Mutating a nanobody against a WGR domain-containing protein

The target is a WGR domain-containing protein from Methylothermaceae: MDTDAWVKLRWEKESRYYEAHLHQDLWGEWIVTRVWGRRGGRLGRVLHVPCPSRADGMKLLRQIDRTRQRHGYRCVRIDGPYSVNSG

The starting nanobody, numbered sequentially along its chain: QVQLQESGGGLVQAGGSLRLSCAASRSLSLDAIYNWYRQPPGMQRELVATITSLGVIKYADSVKGRFTISRDRARNTVYLQMNSLKPEDTGVYYCNAGEFDDEIDDLVDYWGQGTQVTVSS

Folding the sequences together gives this model.
């Protein structure tokens, strides 16, 4: 089990994109960062969600992934260890 | 379309305790953040405590050790236990929550109407 790997997902639909980053801040605290906006634009919106652990962050990331797929977004990039067929 | 309703405010003597409740009309997402703010008489609204849906908790320095924020997921309710109350804790206490709303694909912010806390000397 890779207990410290970071994960980044990107989804796109028409002219819009969403990204979610499971990563750590400078103090080692786990965060899920959502970024979204229009493709090719310079400014997107950002939400940082502090997480008590990597496992809690991964739970949130999987929920985001399920929701993006339900809303018609297609995952176009996966960086890091991530499985789309989680149960 | 989420409604937040505060309760539990009132008049209490210094050194006393109160427990505020904030009930949400539905459960919020895992990325939701719940806050208690307060507005002292004649002053700006200030952040008191934060709890996220995943359980990360933060407090303003002025209330650390005296106030405890907690959450009951089954009841969609956030609590603020206020102990060792001081006159300077007097103000209107507001419940606030923010989440990513998947129906509009953007952030939304919800506020309660506030509950008065008065601490007499």
């Amino acid at each position: 089990m890779d207990t410290d790997a970071w994960v980044k997902l990107r989804w796109e639909k028409e002219s819009r994109y969403y990204e979610a980053h499971l990563h750590q801040d400078l103090w080692g605290e786990w965060i899920v960062t959502r970024v979204w906006g229009r493709r090719g634009g310079r400014l997107g919106r950002v939400l940082h969600v502090p997480c008590p652990s990597r496992a809690d962050g991964m739970k949130l990331l999987r929920q985001i992934d399920r929701t993006r797929q339900r809303h018609g977004y297609r995952c176009v990039r996966i960086d890091g260890p991530y499985s789309v067929n989680s149960g | 379309q989420v409604q937040l309703q505060e309760s539990g405010g009132g008049l209490v003597q210094a050194g006393g305790s109160l427990r505020l409740s904030c009930a949400a009309s539905r459960s919020l997402s895992l990325d939701a953040i719940y806050n208690w703010y307060r507005q002292p008489p004649g002053m700006q609204r200030e952040l008191v405590a934060t709890i996220t849906s995943l359980g990360v908790i933060k407090y303003a320095d002025s209330v650390k050790g005296r106030f405890t924020i907690s959450r009951d997921r089954a009841r969609n309710t956030v609590y603020l236990q206020m102990n060792s109350l001081k006159p300077e804790d007097t103000g209107v206490y507001y419940c606030n929550a923010g989440e990513f709303d998947d129906e509009i694909d953007d952030l939304v912010d919800y506020w309660g109407q506030g509950t008065q806390v008065t601490v007499s000397s």

All structures and binding changes here are computed predictions, not measurements.

The first template is the starting nanobody, whose CDR3 residue D105 touches target Y18, hydrogen-bonds to it through the backbone and forms a salt bridge with R68. After D105E, does it bind more or less avidly?

Result: More avidly, the prediction suggests, so this candidate becomes the template. E105 keeps the backbone bond and salt bridge and adds hydrogen bonds to target H71 and Y73, probably because glutamate carries the same charge farther.

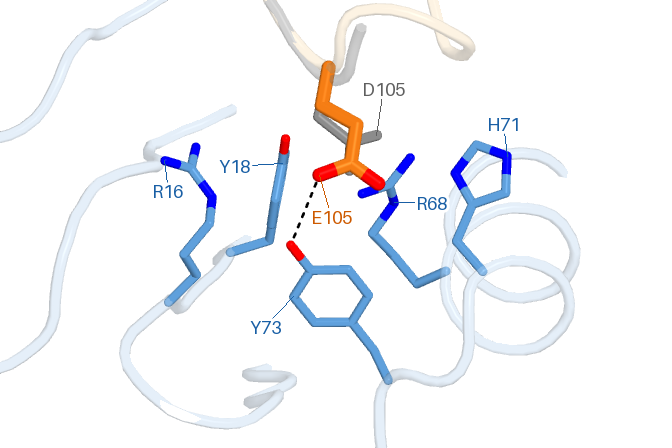
D105E near target Y18, R68, H71 and Y73, with the old side chain gray, the new one orange and target residues blue. Here and below, any dashes link polar atoms that lie close in one sampled model; a bond that most other predictions lack is treated as absent in the text.

In CDR1, L30 rests against the target's helical K59 and Q63, while CDR3's F100 lies on target strand residues Y18, R34 and W36. Suppose L30Y and F100M were introduced. What would happen to binding?

Result: It is predicted to weaken sharply. No reliable complex emerges, and either mutation could be responsible.

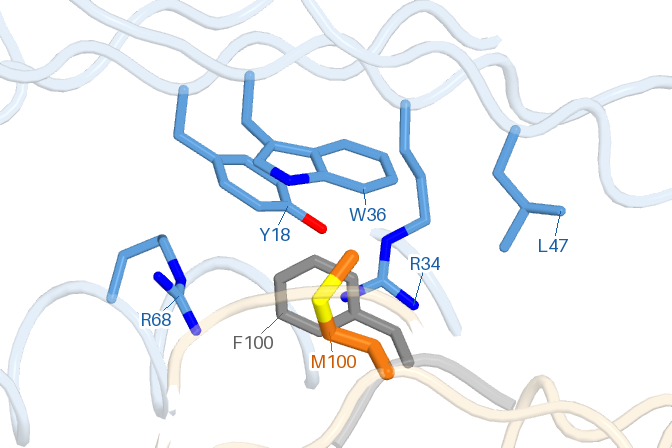
F100M near target Y18, R34 and W36.

CDR1's D31 pairs with target R34 and touches V49 and L60; CDR3's D106 pairs with target R45 and hydrogen-bonds to W36. What is the call on D31P with D106K: keep, cut or indifferent?

Result: Cut; predicted binding is far worse, and the binder's placement is uncertain. Both acids disappear, and lysine might be repelled by target R45.

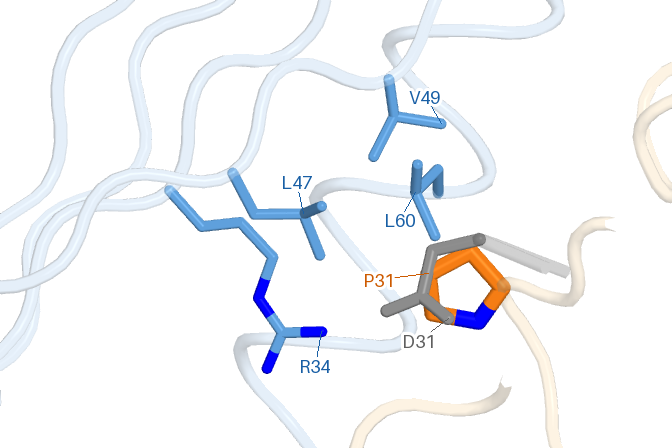
D31P near target R34, V49 and L60.

Binder E105 engages target Y18, R68, H71 and Y73, and binder D106 engages W36 and R45. Relative to the template, would E105S with D106Y raise or lower binding?

Result: It is expected to lower binding greatly. No dependable structure results, perhaps because neither replacement can balance an arginine's charge.

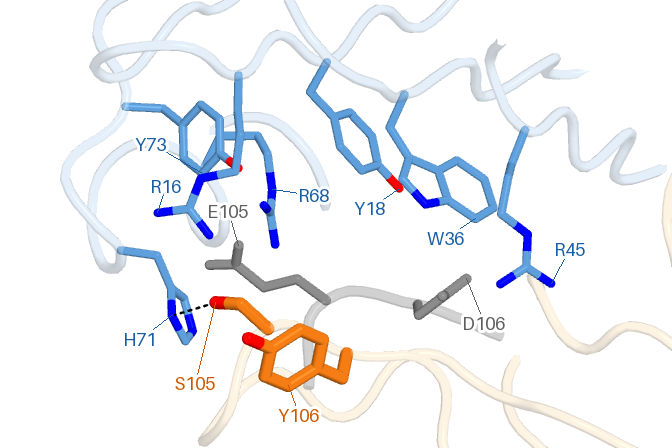
E105S and D106Y near target W36, R45 and R68.

Binder D31 contacts target R34, V49 and L60. Rank D31N alone against the template: which binds more strongly?

Result: The template, by a wide predicted margin. Neutral N31 only grazes those residues, and binder L54 loses target D56. The salt bridge to R34 may help seat this particular template.

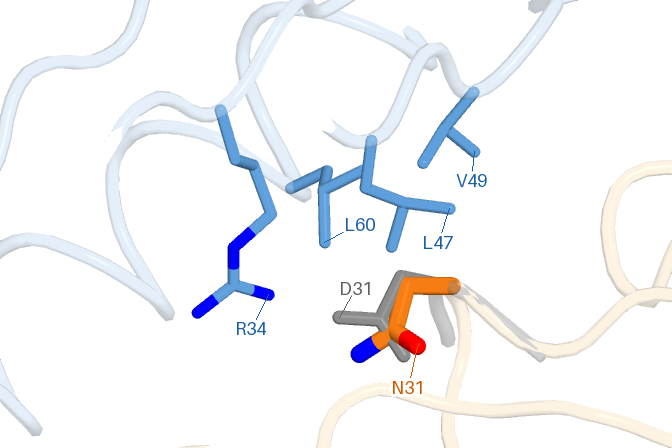
D31N near target R34, V49 and L60.

Binder D31 pairs with target R34. CDR3's D102 meets a target helix, touching T67, pairing with R68 and making a backbone hydrogen bond to H71. After D31S and D102I, is binding more or less avid?

Result: Far less avid, as modelled, with no trustworthy arrangement. Removing acids from this arginine-rich surface is a plausible cause.

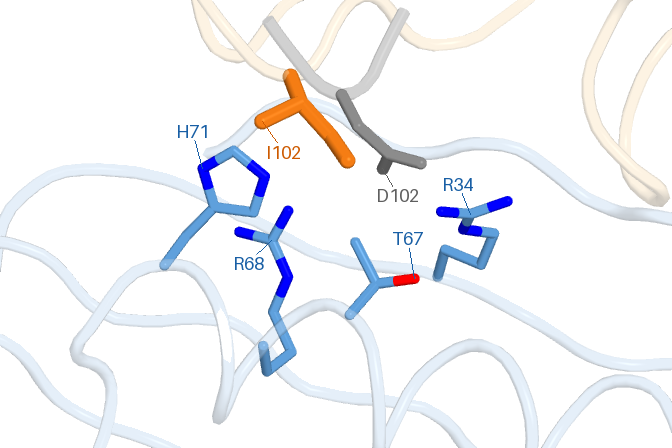
D102I near target R34, T67, R68 and H71.

CDR2's V56 sits against target P50, C51 and P52, and binder F100 against Y18, R34 and W36. Suppose V56A and F100H were introduced. How would binding respond?

Result: It is predicted to improve, and both mutations enter the template. A56 and H100 retain those contacts, and H100 adds hydrogen bonds to Y18 and R34. Binder T52 now bonds to the backbone of target P50, and binder D102 trades its H71 backbone bond for a salt bridge with R34. A polar ring may suit this site, and alanine may let CDR2 settle closer, but their contributions cannot be separated.

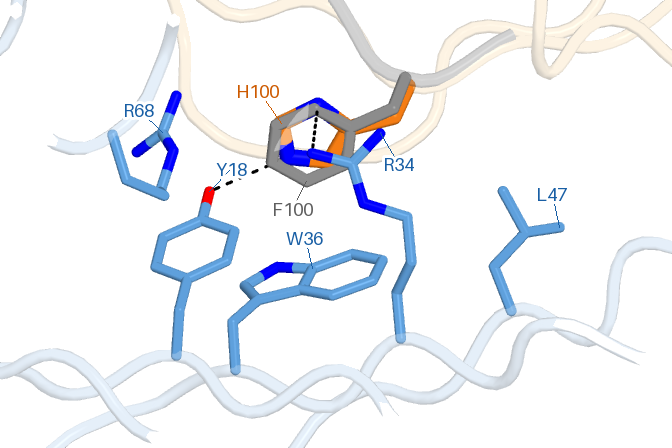
F100H near target Y18, R34 and W36.

In CDR1, L30 contacts target K59, L60 and Q63, while I33 skims L47 and H48. Should L30K with I33Y be kept or cut, or is it indifferent?

Result: Cut; computed binding falls steeply. Y33 leans on target L47, but K30 retains only Q63, and binder D102 loses R34. Lysine may fit poorly beside target K59 and the nonpolar L60, though tyrosine's bulk could also matter.

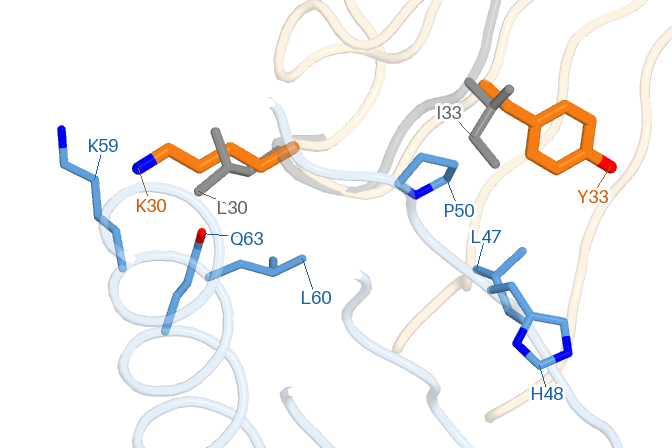
L30K and I33Y near target L47, K59, L60 and Q63.

Binder L30 lies along target K59, L60 and Q63; binder D31 pairs with R34 and touches L47 and L60. Would L30V with D31I raise or lower binding relative to the template?

Result: A large drop is predicted, with no convincing complex. Shortening the leucine, losing the acid or both could explain it.

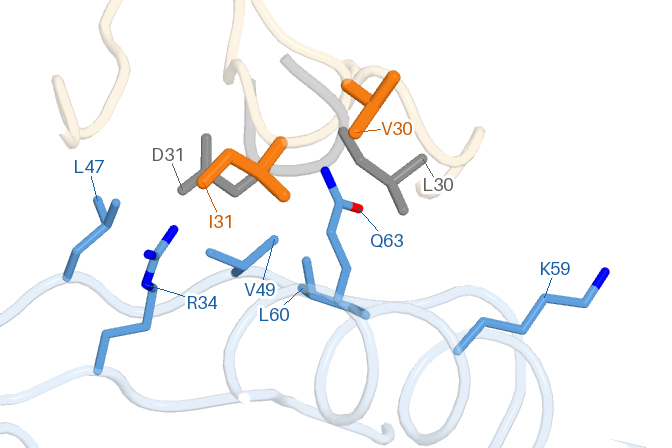
D31I and L30V near target R34, K59, L60 and Q63.

In CDR3, G98 has no consistent target contact, and L107 rests on target W36 and L47. Rank G98R with L107I against the template: which binds more strongly?

Result: The candidate is predicted to be stronger and becomes the template. R98 reaches target L47, while I107 preserves leucine's contacts. Arginine's long stem may help cover this nonpolar patch, although neither mutation is tested alone.

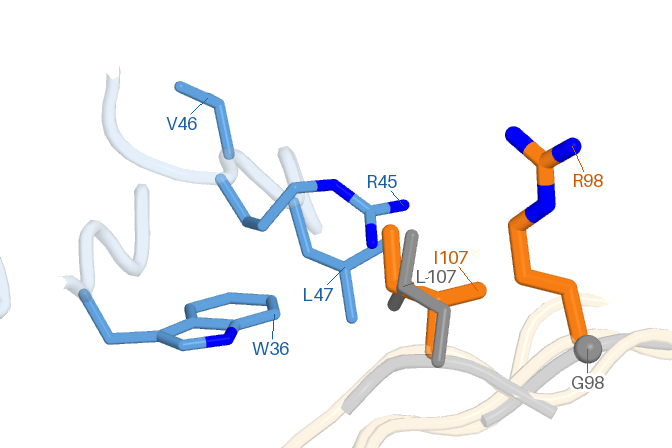
L107I and G98R near target W36 and L47.

Binder I33 brushes target L47 and H48, while binder D102 bridges R34 and R68 and touches T67 and H71. After I33G and D102R, is binding more or less avid?

Result: Much less avid, by prediction, and the binding geometry is unresolved. Placing arginine between target arginines probably causes repulsion; glycine may also loosen CDR1.

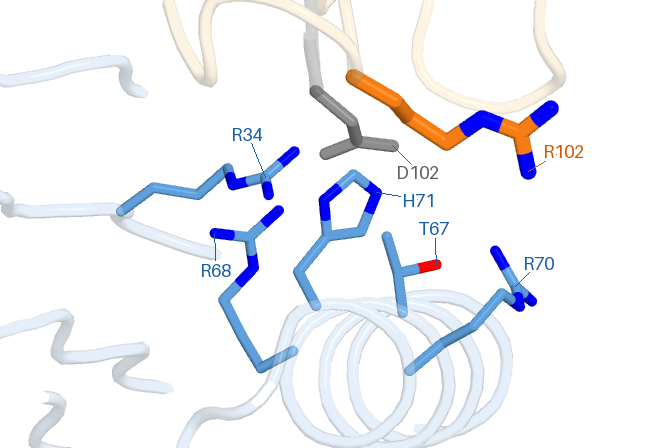
D102R, overlaid on the template's pose, near target R34 and R68.

Binder D31 contacts target R34 and L60, and CDR3's E103 hardly reaches H71. Suppose D31N and E103D were introduced. What would happen to binding?

Result: It is expected to weaken greatly. N31 keeps L60 but loses the salt bridge, and D103 stays marginal. Binder D102 and E105 lose their packing against target H71 and Y18 respectively, hinting at a shifted CDR3.

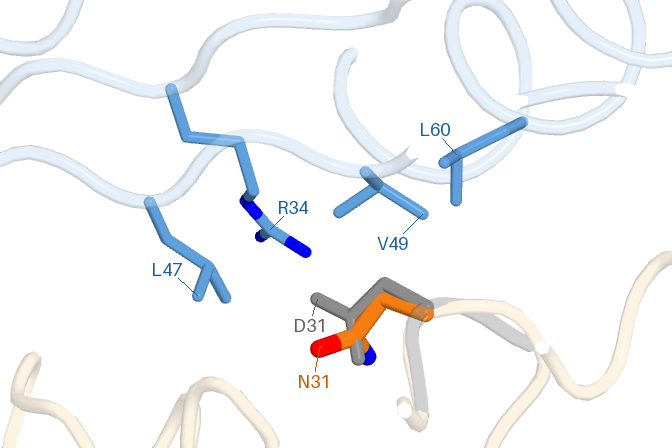
D31N near target R34 and L60.

CDR2's L54 touches target C51, D56 and L60. Binder E105 now pairs with target R16 and R68 and also contacts Y18, W36 and Y73. Keep, cut or indifferent for L54K with E105V?

Result: Cut; predicted binding is much poorer, with no credible docking. Valine cannot reproduce glutamate's polar network, and lysine may disrupt nonpolar packing.

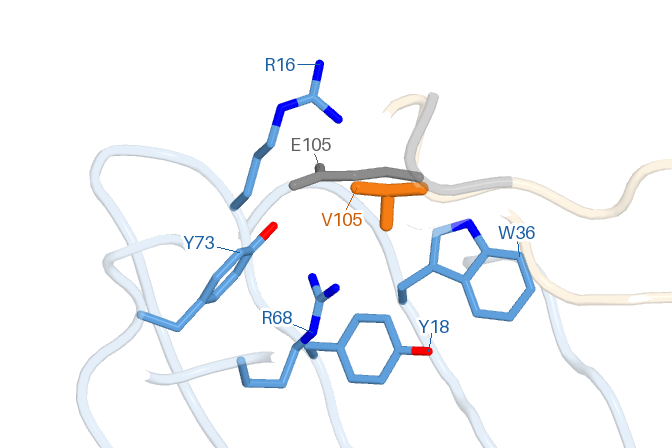
E105V near target R16, Y18, R68 and Y73.

Binder D31 contacts target R34 and L60, and binder L54 contacts C51, D56 and L60. Relative to the template, would D31W with L54I raise or lower binding?

Result: Neither; predicted binding is about the same, so the template stays. W31 spreads across target V32, R34, V49, L60 and I64 and hydrogen-bonds to Q63, while I54 adds K59. This broader packing may offset the lost salt bridge and contacts lost by binder L30 and E105.

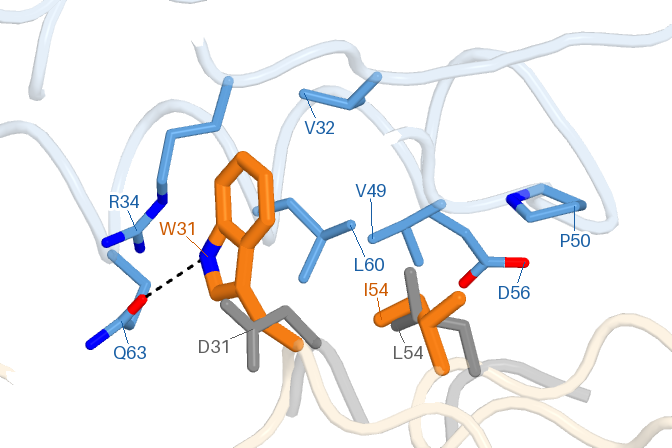
D31W and L54I near target V32, R34, L60 and Q63.

Binder D31 still pairs with target R34 and touches L60. Rank D31N alone against the current template: which binds more strongly?

Result: Neither; they are computed to be roughly equivalent, and D31 stays. N31 keeps only L60. Unlike the earlier template, this one also engages target R34 through binder D102 and H100's hydrogen bond, perhaps making D31's charge dispensable. The steep loss with D31N and E103D therefore points to E103D or the combination.

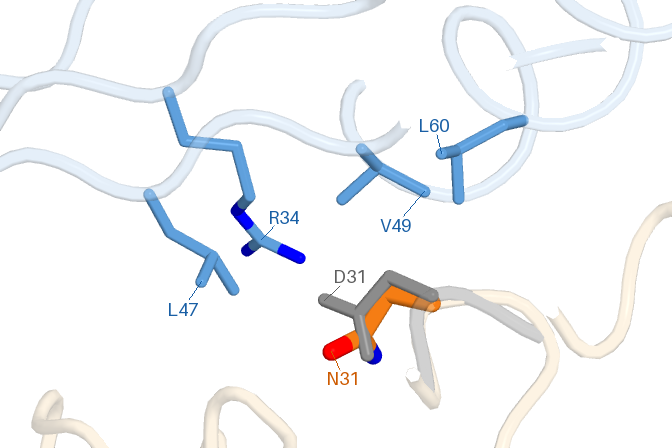
D31N near target R34, L47, V49 and L60.

Binder H100 lies against target Y18, R34 and W36 and hydrogen-bonds to Y18 and R34. After H100L, is binding more or less avid?

Result: Far less avid, the prediction indicates. L100 touches the same residues without hydrogen bonding. Leucine also lacks the flat ring of histidine and phenylalanine, so both shape and polarity may matter.

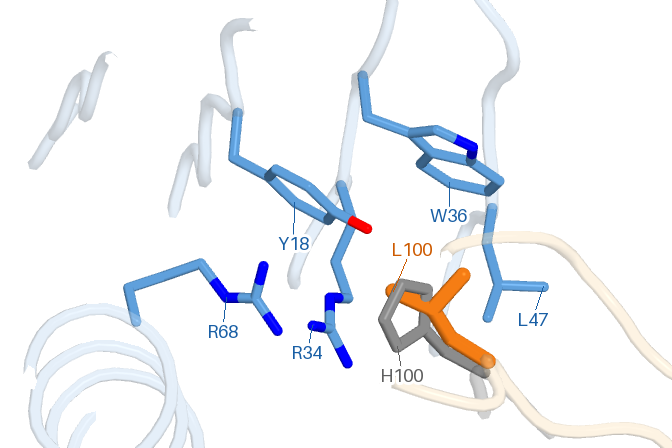
H100L near target Y18, R34 and W36.

CDR2's G55 just skims target P52, and binder D106 pairs with R45. Suppose G55L and D106Y were introduced. What would happen to binding?

Result: It is predicted to fall substantially. L55 gains no real contact, Y106 merely rests against R45, and binder H100 loses its hydrogen bond to target R34. The missing salt bridge or a CDR2 strained without glycine could be responsible.

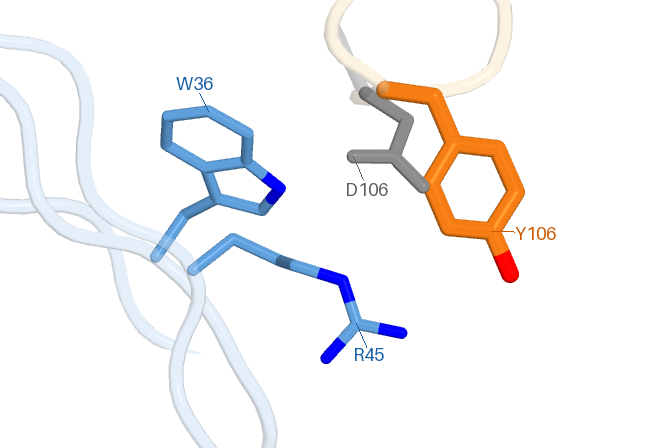
D106Y near target W36 and R45.

The best design carries D105E, V56A, F100H, G98R and L107I and is predicted to bind far better than the start, with a confidently modelled interface: QVQLQESGGGLVQAGGSLRLSCAASRSLSLDAIYNWYRQPPGMQRELVATITSLGAIKYADSVKGRFTISRDRARNTVYLQMNSLKPEDTGVYYCNAREHDDEIEDIVDYWGQGTQVTVSS

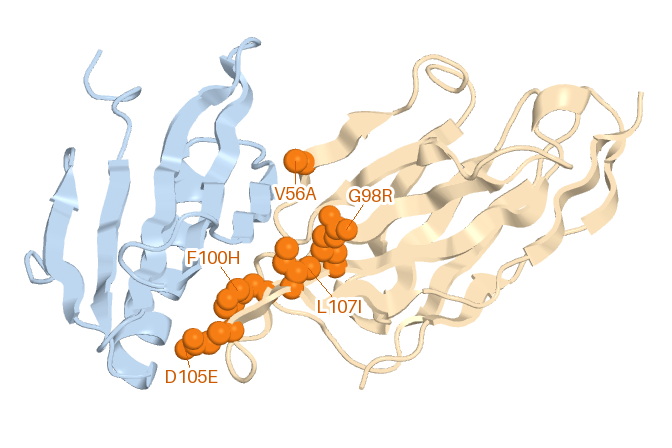
The final complex, with the target pale blue, the binder pale orange and mutated side chains as orange spheres.

The predictions favor an acidic CDR3 facing this target's arginines: D102 between R34 and R68, the longer E105 reaching R16 and R68, and D106 beside R45. Binder position 100 seems to need a ring against target Y18, R34 and W36, with hydrogen-bonding histidine in the best design.

Around this polar center, the predictions favor nonpolar contact: binder L30 and L54 on target L60, a small A56 beside target P50 to P52, I107 on target W36 and L47, and R98's stem on L47. Binder position 31 tolerates some change once CDR3 engages R34 more fully, though aspartate is the safest choice. They argue against leucine at 100 and, less firmly because the mutations come in pairs, against replacing L30, shortening E103 or putting neutral or positive residues at 102, 105 and 106.